Nanobody design against a putative Se/S carrier protein-like domain from Eubacterium

Target sequence: MRDSDYGIIAFENTHSAMTAERVLTGLLDFILMPTPREIAAGCGIAMRLSLEAVPEALAQLDTAGFDSSLRQAYRIITDDGAPRAEALPG

Starting nanobody (VHH) sequence: QVQLQESGGGLVQAGGSLRLSCAASGTIDDFLSIGWYRQAPGKERELVAGIYFLGFTIYADSVKSRFTISRDNAKNTVYLQMNSLKPEDTAVYYCAAREFGESPDGYWGQGTQVTVSS

This is the structural model for those sequences.
């Protein structure tokens, strides 16, 4: 795992992205950003967070009853200058 | 910095209509959201309607089907069409825009009064 790698959670629609923000605010550090171009799916709004925080973020969403089909986590890999996205299980 | 200027508020009879306008000095397609909030005396400010990144719209339940948010990119302006107005809609209406990033702060207009008489 590279120090420069980070996590992205993409969402199926704007409502789900805003719900995820509401659930996670105050629990984890994250920002909202336009979905990285390396990710071809989702509504265009994504959540960026540290890679190691991704499992907890998904767990918190699950605990809040968030429909897991409305989200997908990714690792953004930055090791060769050109970013790549790998889907994460969850 | 982005400046937002509201217009179109006023006094209207219940059942009537008003159209609010929000002129933005920045490009409205670049925000996470831009839209309308309102605050009645003694109450907290609440979201009325918003346009989110890539054009998705959200409405408060209390105004669904009566209010319509829209935008005119050529004029860099967002509109709130308010139909079937009720006395409960009386409030100061604010245009607000929110950028992507860490800060939840955004840009706010000065507000425009809407008063709905019975």
């Amino acid at each position: 795992m590279r120090d420069s790698d980070y996590g992205i959670i993409a969402f199926e629609n704007t409502h789900s992205a805003m719900t995820a923000e509401r659930v996670l605010t105050g629990l984890l550090d994250f920002i909202l950003m336009p979905t990285p171009r390396e990710i071809a799916a989702g509504c265009g709004i994504a959540m960026r967070l540290s890679l190691e925080a991704v499992p907890e973020a998904l767990a918190q969403l699950d605990t809040a009853g968030f429909d897991s089909s409305l989200r997908q986590a990714y690792r953004i890999i930055t090791d060769d200058g050109a970013p790549r996205a790998e889907a994460l299980p969850g | 910095q982005v400046q937002l200027q509201e217009s179109g508020g006023g006094l209207v009879q219940a059942g009537g209509s008003l159209r609010l306008s929000c002129a933005a000095s920045g490009t409205i397609d670049d925000f996470l959201s831009i839209g309308w909030y309102r605050q009645a005396p003694g109450k907290e400010r609440e979201l009325v309607a918003g346009i989110y990144f890539l054009g998705f719209t959200i409405y408060a339940d209390s105004v669904k089907s009566r209010f319509t948010i829209s935008r005119d990119n050529a004029k860099n302006t967002v509109y709130l069409q308010m139909n079937s107005l009720k006395p409960e809609d009386t409030a100061v209406y604010y245009c607000a825009a929110r950028e992507f990033g860490e800060s939840p702060d955004g840009y706010w207009g000065q507000g425009t009064q809407v008063t709905v008489s019975s």

The target was a putative Se/S carrier protein-like domain-containing protein from Eubacterium, possibly just one domain of it. Nothing here was measured: every structure and every outcome is a computed prediction. Residues are numbered sequentially along each chain, not by an antibody scheme.

The site spanned a helical face of the target (Thr14, His15, Met18, Glu21), a strand from Ile31 to Pro34, and the nearby Gly44 and Ile45. In the starting design, which was the first running best, CDR2 set Tyr52 against target Thr14 and Met18, Phe56 against Thr14, Ile58 against His15, and Phe53 against Pro34, Gly44 and Ile45. The binder's Leu32, in CDR1, also touched Ile45. From CDR3, Arg98 formed a salt bridge with Glu21, Phe100 lay on the target's Leu32, Met33, Pro34 and Ile45, Gly101 made a backbone-to-backbone hydrogen bond with target Leu32, and Glu102 rested on Ile31.

Variant 1. Phe53Trp/Phe56Asn/Phe100Ser/Gly101Arg, in CDR2 and CDR3, was predicted to destabilize the complex greatly. The nanobody could no longer be placed reliably on the target. Serine and asparagine removed the rings that had covered the target's strand and Thr14, while tryptophan added bulk beside Gly44 and arginine brought charge to the strand. Lost nonpolar packing was a plausible cause, but no single substitution could be blamed.

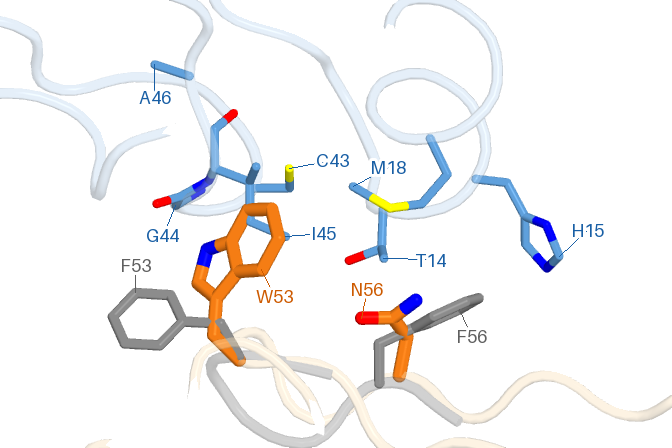
Phe53Trp/Phe56Asn laid onto the earlier pose near target Thr14, His15, Gly44 and Ile45, with old side chains gray, new ones orange and target residues blue. These views use one predicted model apiece and draw its polar contacts as dashes; the description keeps to bonds found in a majority of the models.

Variant 2. With Leu32Phe/Phe56Tyr, in CDR1 and CDR2, predicted affinity fell sharply. The binder's Leu32 had touched target Ile45 and Phe56 had touched Thr14, but the variant had no dependable binding mode. A rigid ring may not have fitted where the leucine sat, although this pair could not separate that from the hydroxyl added at 56.

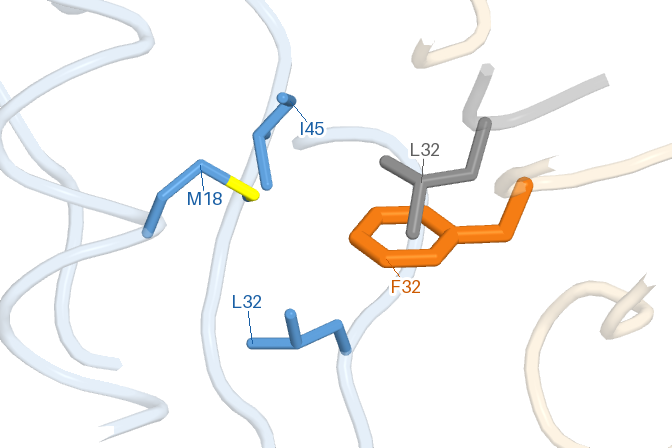
Binder Leu32Phe beside the target's Met18, Leu32 and Ile45.

Variant 3. Phe53Tyr/Ile58Tyr/Arg98Leu/Gly101Ser, across CDR2 and CDR3, made the modelled interaction much weaker. Its position on the target was uncertain. Leucine could not replace Arg98's salt bridge to Glu21, Tyr53 brought a hydroxyl toward the nonpolar patch around target Pro34 and Ile45, and Tyr58 was larger than the isoleucine that had met His15. Any of these, or the serine at the strand, might have contributed.

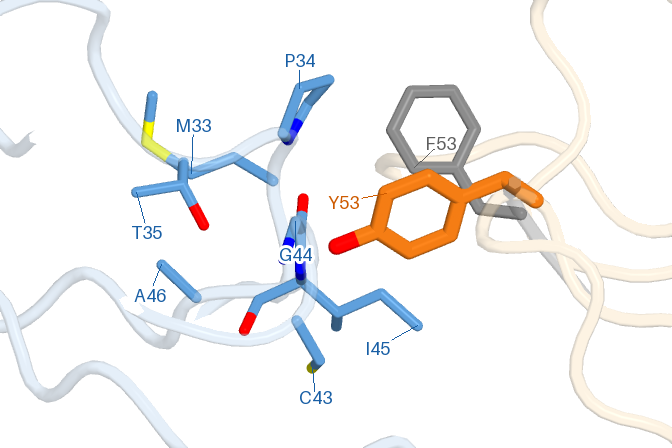
Phe53Tyr laid onto the earlier pose near target Pro34, Gly44 and Ile45.

Variant 4. Tyr52Phe/Phe56Tyr, both in CDR2, was predicted to destabilize the complex. The pair in effect moved a hydroxyl from the ring on target Thr14 and Met18 to the other ring on Thr14. No trustworthy placement emerged, and the earlier contacts did not explain why so conservative an exchange fared worse.

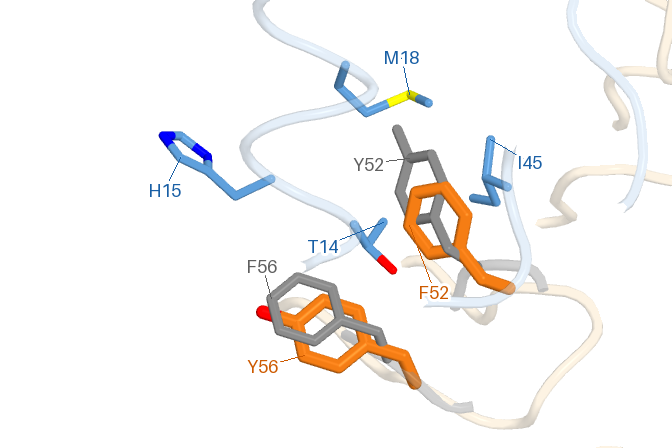
Tyr52Phe/Phe56Tyr with target Thr14, His15, Met18 and Ile45.

Variant 5. Predicted affinity fell steeply with Tyr52Arg alone, in CDR2. The tyrosine ring had lain against target Thr14 and Met18, and with arginine the binding mode was unresolved. A flexible, charged side chain was probably a poor replacement for a flat ring on this largely nonpolar part of the helix.

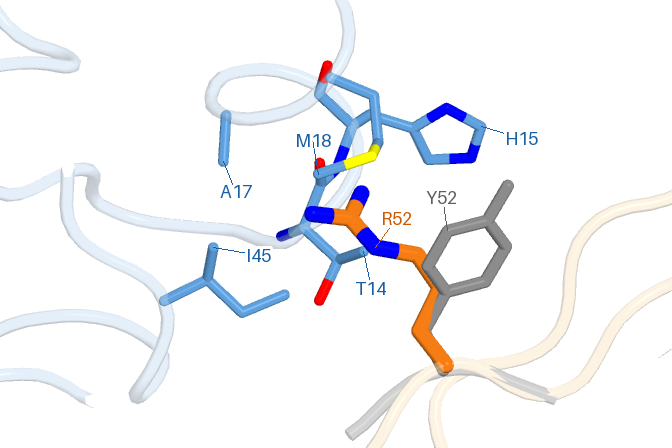
Tyr52Arg laid onto the earlier pose near target Thr14, His15 and Met18.

Variant 6. Phe56Tyr/Ile58Glu/Gly101Tyr/Pro104Arg, in CDR2 and CDR3, was predicted to stabilize the complex and became the running best. Tyr101 kept the backbone hydrogen bond to target Leu32 and laid its ring over Ile31, Met33 and Pro34, surface that glycine had no side chain to cover. Tyr56 stayed on Thr14. Neither Glu58 nor Arg104 held a steady contact, and the binder's former contacts from Ile58 to His15 and from Glu102 to Ile31 disappeared. The new packing along the strand was an attractive explanation, but the gain belonged to the substitutions as a group.

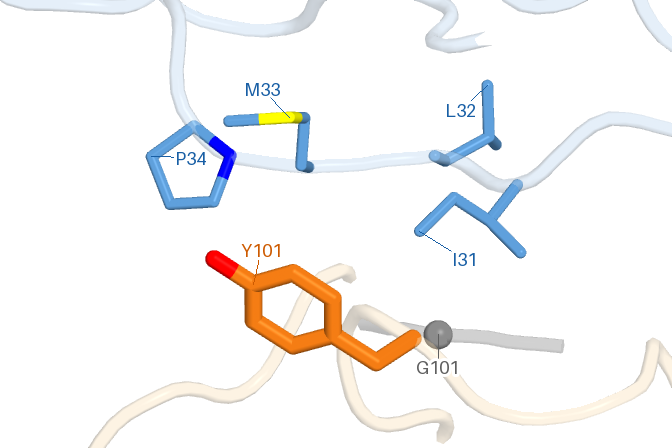
Gly101Tyr beside the target's Ile31, Leu32, Met33 and Pro34.

Variant 7. Tyr101Phe, in CDR3, made the modelled interaction weaker. Phenylalanine kept both the backbone bond to target Leu32 and the packing against Ile31, Met33 and Pro34, so the contacts did not account for the loss. The hydroxyl seemed to matter, perhaps by making a partly exposed ring more compatible with water.

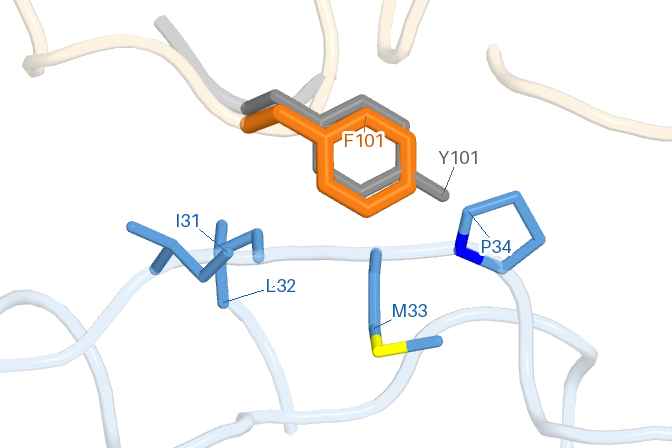
Tyr101Phe beside the target's Ile31, Leu32, Met33 and Pro34.

Variant 8. The CDR3 pair Phe100Trp/Tyr101Trp was predicted to destabilize the complex severely. The original rings had together covered the target's strand from Ile31 to Pro34, along with Ile45, whereas the variant found no convincing placement. Adjacent indoles may have been too bulky to let the loop's backbone reach the strand, though either one could have been responsible.

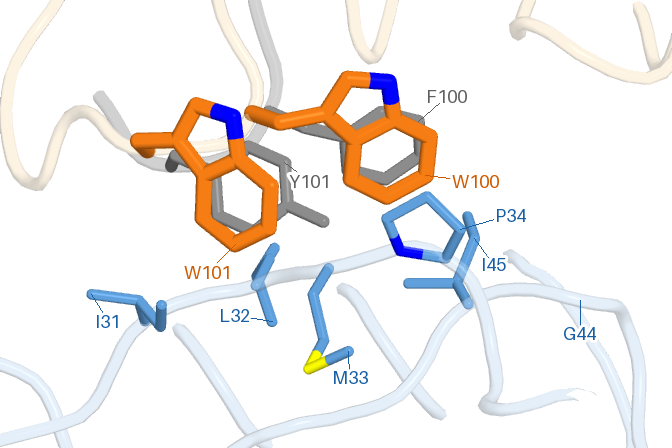
Phe100Trp/Tyr101Trp with target Ile31 to Pro34, Gly44 and Ile45.

Variant 9. With Tyr101Val, in CDR3, predicted affinity fell a long way. The modelled binding mode also became unreliable. Valine is nonpolar but short and branched near the backbone, and it probably could not reach across target Ile31, Met33 and Pro34 as the ring had. Hydrophobicity alone did not appear to be enough here.

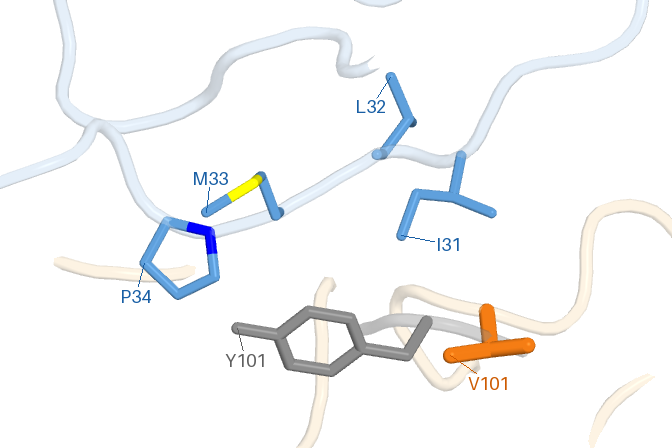
Tyr101Val beside the target's Ile31, Leu32, Met33 and Pro34.

Variant 10. The modelled interaction got stronger with Leu54Asn, in CDR2, and this variant became the running best. Leucine had only grazed target Cys43 and Gly44. Asparagine formed hydrogen bonds to Thr14 and to the backbone of Cys43, linking the target's helix and loop. A short amide evidently suited these polar groups better than a hydrocarbon did, and the gain came even though the binder's Tyr101 lost touch with Ile31.

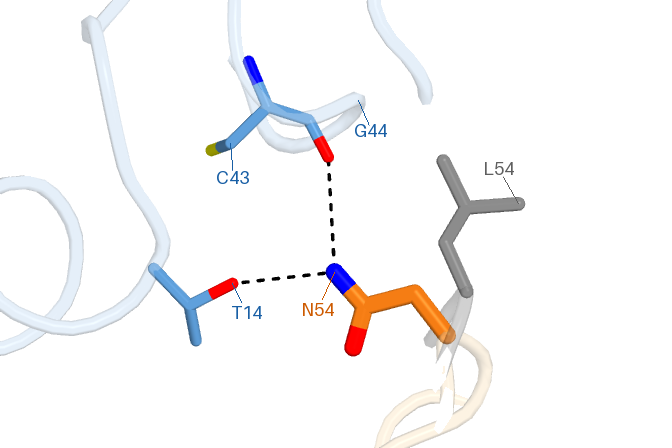
Leu54Asn with target Thr14, Cys43 and Gly44.

Variant 11. Ile34Met/Asn54Asp/Glu99Leu/Asp105Asn, spread over all three CDRs, left predicted affinity essentially unchanged, and the running best stood. Asp54 kept the hydrogen bond to target Thr14 but lost the one to the Cys43 backbone, possibly because a carboxylate cannot donate as an amide does. Meanwhile the binder's Tyr56 gained a hydrogen bond to His15, which may have compensated. Binder positions 34, 99 and 105 had no lasting target contact before or after.

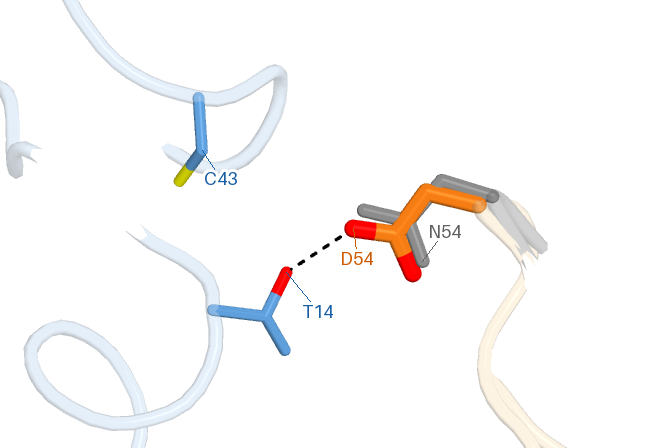
Asn54Asp with target Thr14 and Cys43.

Variant 12. Leu32Phe by itself, in CDR1, was predicted to destabilize the complex greatly. As in variant 2, the nanobody had no dependable placement, but this time the substitution was isolated. The binder's leucine had touched only target Ile45, so the size of the loss suggested a tight space in which a ring crowded the target or the neighboring binder loops.

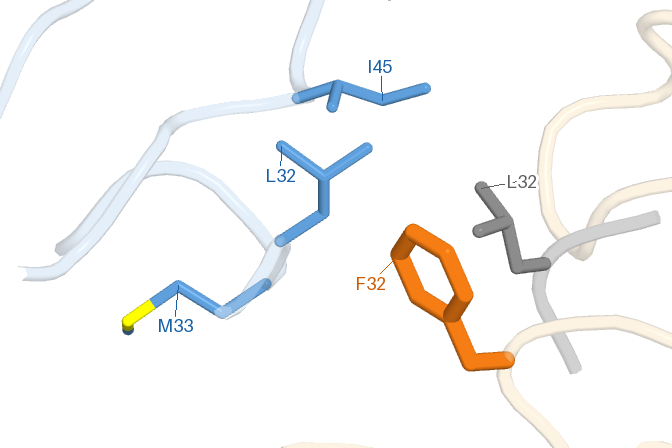
Binder Leu32Phe beside the target's Leu32, Met33 and Ile45.

Variant 13. Tyr101Arg/Ser103Trp, in CDR3, made the modelled interaction far weaker. Arg101 retained the backbone hydrogen bond to target Leu32 but gave up the packing on Met33 and Pro34. Trp103, like the serine before it, made no consistent contact. This suggested that the backbone bond could not make up for the missing ring, although an indirect effect of the tryptophan was not excluded.

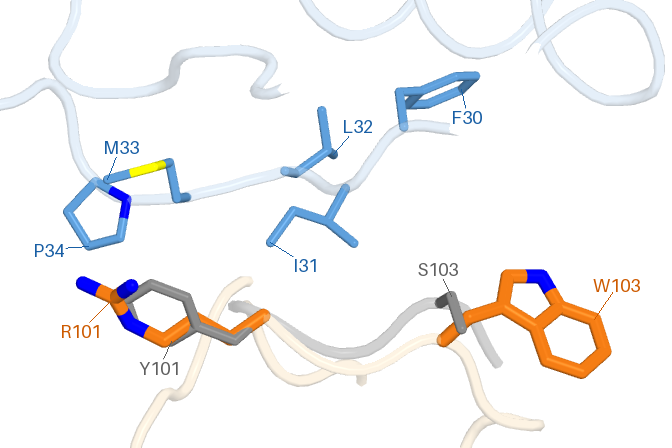
Tyr101Arg/Ser103Trp along the target segment from Phe30 to Pro34.

Variant 14. Predicted affinity fell heavily with Tyr52Phe/Arg98Tyr/Phe100Leu/Ser103Asn, in CDR2 and CDR3. No reliable complex was modelled. Tyr98 lacked the charge to pair with target Glu21, and Leu100 offered less surface than the ring that had spanned the strand and Ile45. These seemed likelier causes than the hydroxyl removed at 52 or the change at 103, which had not contacted the target, but the effects were not separable.

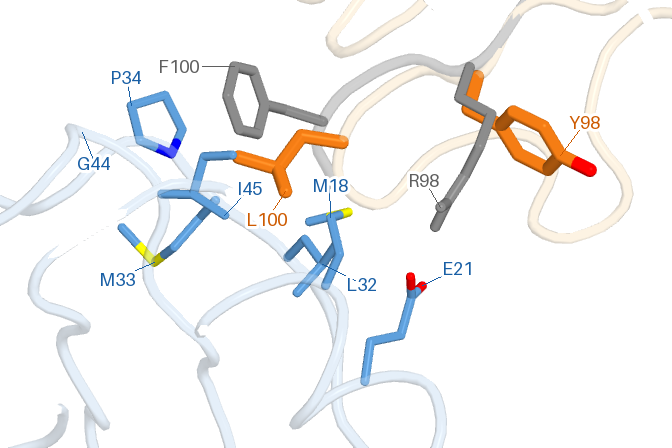
Arg98Tyr/Phe100Leu laid onto the earlier pose near the target's Glu21, Leu32, Met33 and Ile45.

Variant 15. Leu32Val/Tyr52His/Phe100Leu/Ser103Arg, touching every CDR, was predicted to destabilize the complex markedly. Where the nanobody sat was again unclear. The side chains at binder positions 32 and 100, both formerly on target Ile45, became smaller, and the ring on Thr14 and Met18 became smaller and more polar. Thinner packing across the site may have added up, while the part played by Arg103 was unknown.

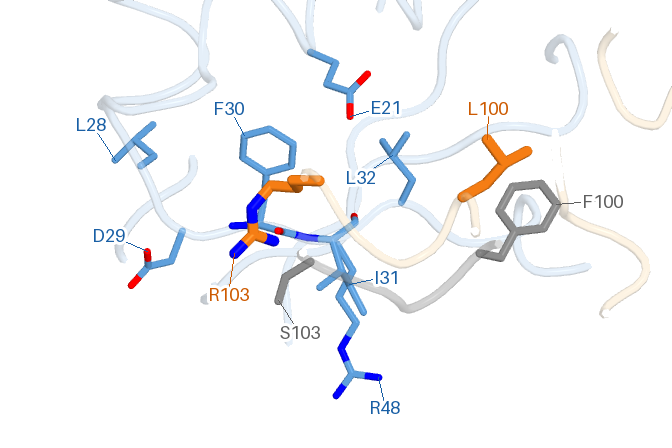
Phe100Leu/Ser103Arg laid onto the earlier pose near the target's Glu21 and Leu28 to Leu32.

Variant 16. The modelled interaction got much weaker with Asn54Gln/Arg98His/Phe100His/Tyr101Phe, in CDR2 and CDR3. The variant settled into no credible binding mode. Glutamine lengthened the amide that had bridged target Thr14 and Cys43, His98 was a short, mostly neutral partner for Glu21, and His100 put a polar ring on nonpolar surface. Tyr101Phe had already been unfavorable alone, so several penalties may have combined.

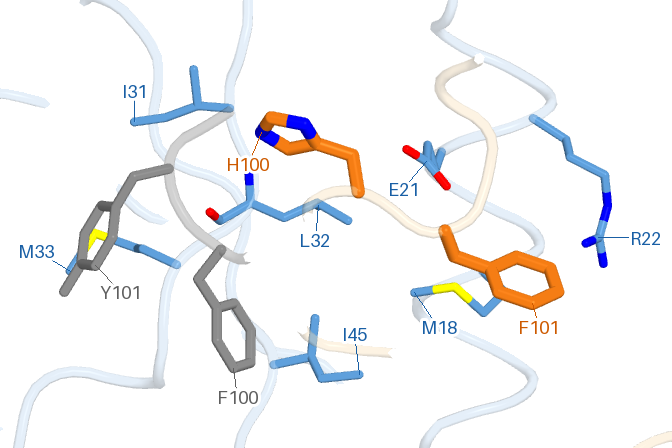
Phe100His/Tyr101Phe laid onto the earlier pose near the target's Ile31, Leu32, Met33 and Ile45.

Variant 17. With Phe100Asn/Tyr101Leu, in CDR3, predicted affinity fell drastically. Both rings that had covered the target's strand were gone, and the nanobody could not be positioned with any certainty. Asparagine was probably too small and polar for the surface around target Leu32 and Ile45, and leucine may have covered Met33 and Pro34 less well than tyrosine.

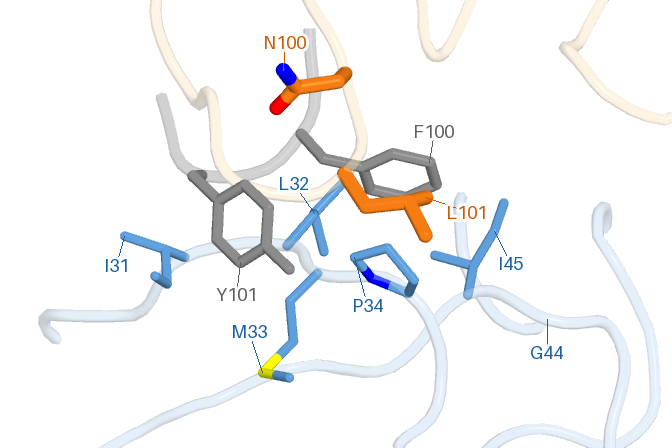
Phe100Asn/Tyr101Leu laid onto the earlier pose near target Ile31 to Pro34, Gly44 and Ile45.

Variant 18. Tyr52Phe/Glu99Leu, in CDR2 and CDR3, was predicted to stabilize the complex and became the running best. Phe52 lay on target Thr14 and Met18 just as tyrosine had, and position 99 still made no steady contact, so the contacts did not explain the gain. Removing polar groups might have eased burial or changed how the loops packed. Neither substitution could be credited alone: Tyr52Phe had appeared in the unfavorable variants 4 and 14, and Glu99Leu in the neutral variant 11, so their effects may have depended on context.

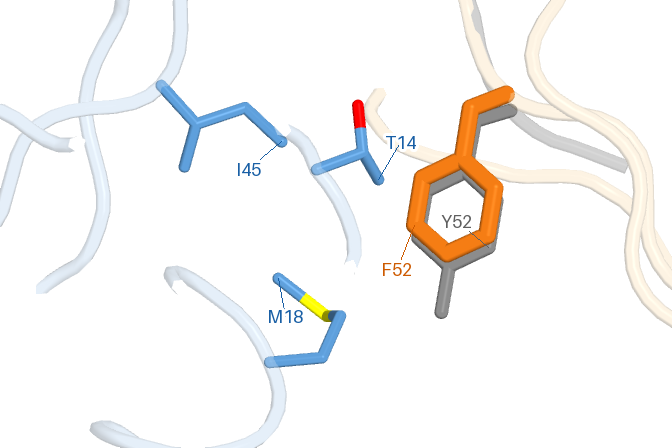
Tyr52Phe with target Thr14, Met18 and Ile45.

Variant 18 was the best design overall, with a confidently modelled interface and predicted affinity far above that of the start. It carried Tyr52Phe/Leu54Asn/Phe56Tyr/Ile58Glu/Glu99Leu/Gly101Tyr/Pro104Arg. In its model, the binder's Arg104 had come to rest against target Glu21, and Phe53 touched Gly44 and Ile45 but no longer Pro34.

Final sequence: QVQLQESGGGLVQAGGSLRLSCAASGTIDDFLSIGWYRQAPGKERELVAGIFFNGYTEYADSVKSRFTISRDNAKNTVYLQMNSLKPEDTAVYYCAARLFYESRDGYWGQGTQVTVSS

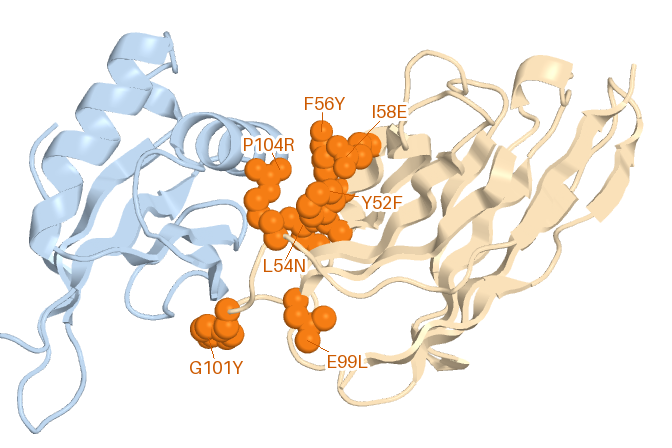
The whole final complex, with the target pale blue, the binder pale orange and the side chains that differ from the start as orange spheres.

Against this target, the predictions favored nonpolar side chains of well-matched size, supported by specific polar contacts. Along the target's strand they favored phenylalanine at binder position 100, covering Leu32 to Pro34 and Ile45, and tyrosine at 101, combining a backbone hydrogen bond to Leu32 with packing on Met33 and Pro34. Around target Ile45 they favored keeping the binder's Leu32 and Phe53. On the helix they favored a six-membered aromatic ring at 52 against Thr14 and Met18, another at 56 against Thr14, and arginine at 98 to pair with Glu21. Position 54 was best served by a short hydrogen-bonding side chain, with asparagine reaching both Thr14 and the Cys43 backbone. The contact from position 58 to target His15 appeared dispensable.

The clearest things to avoid, each predicted to be unfavorable on its own, were phenylalanine at binder position 32, arginine at 52, and valine or even phenylalanine in place of Tyr101. Every variant that replaced Phe53, Arg98 or Phe100 also fared far worse in the predictions, but those positions were only ever changed alongside others, so the case for keeping each of them was less direct.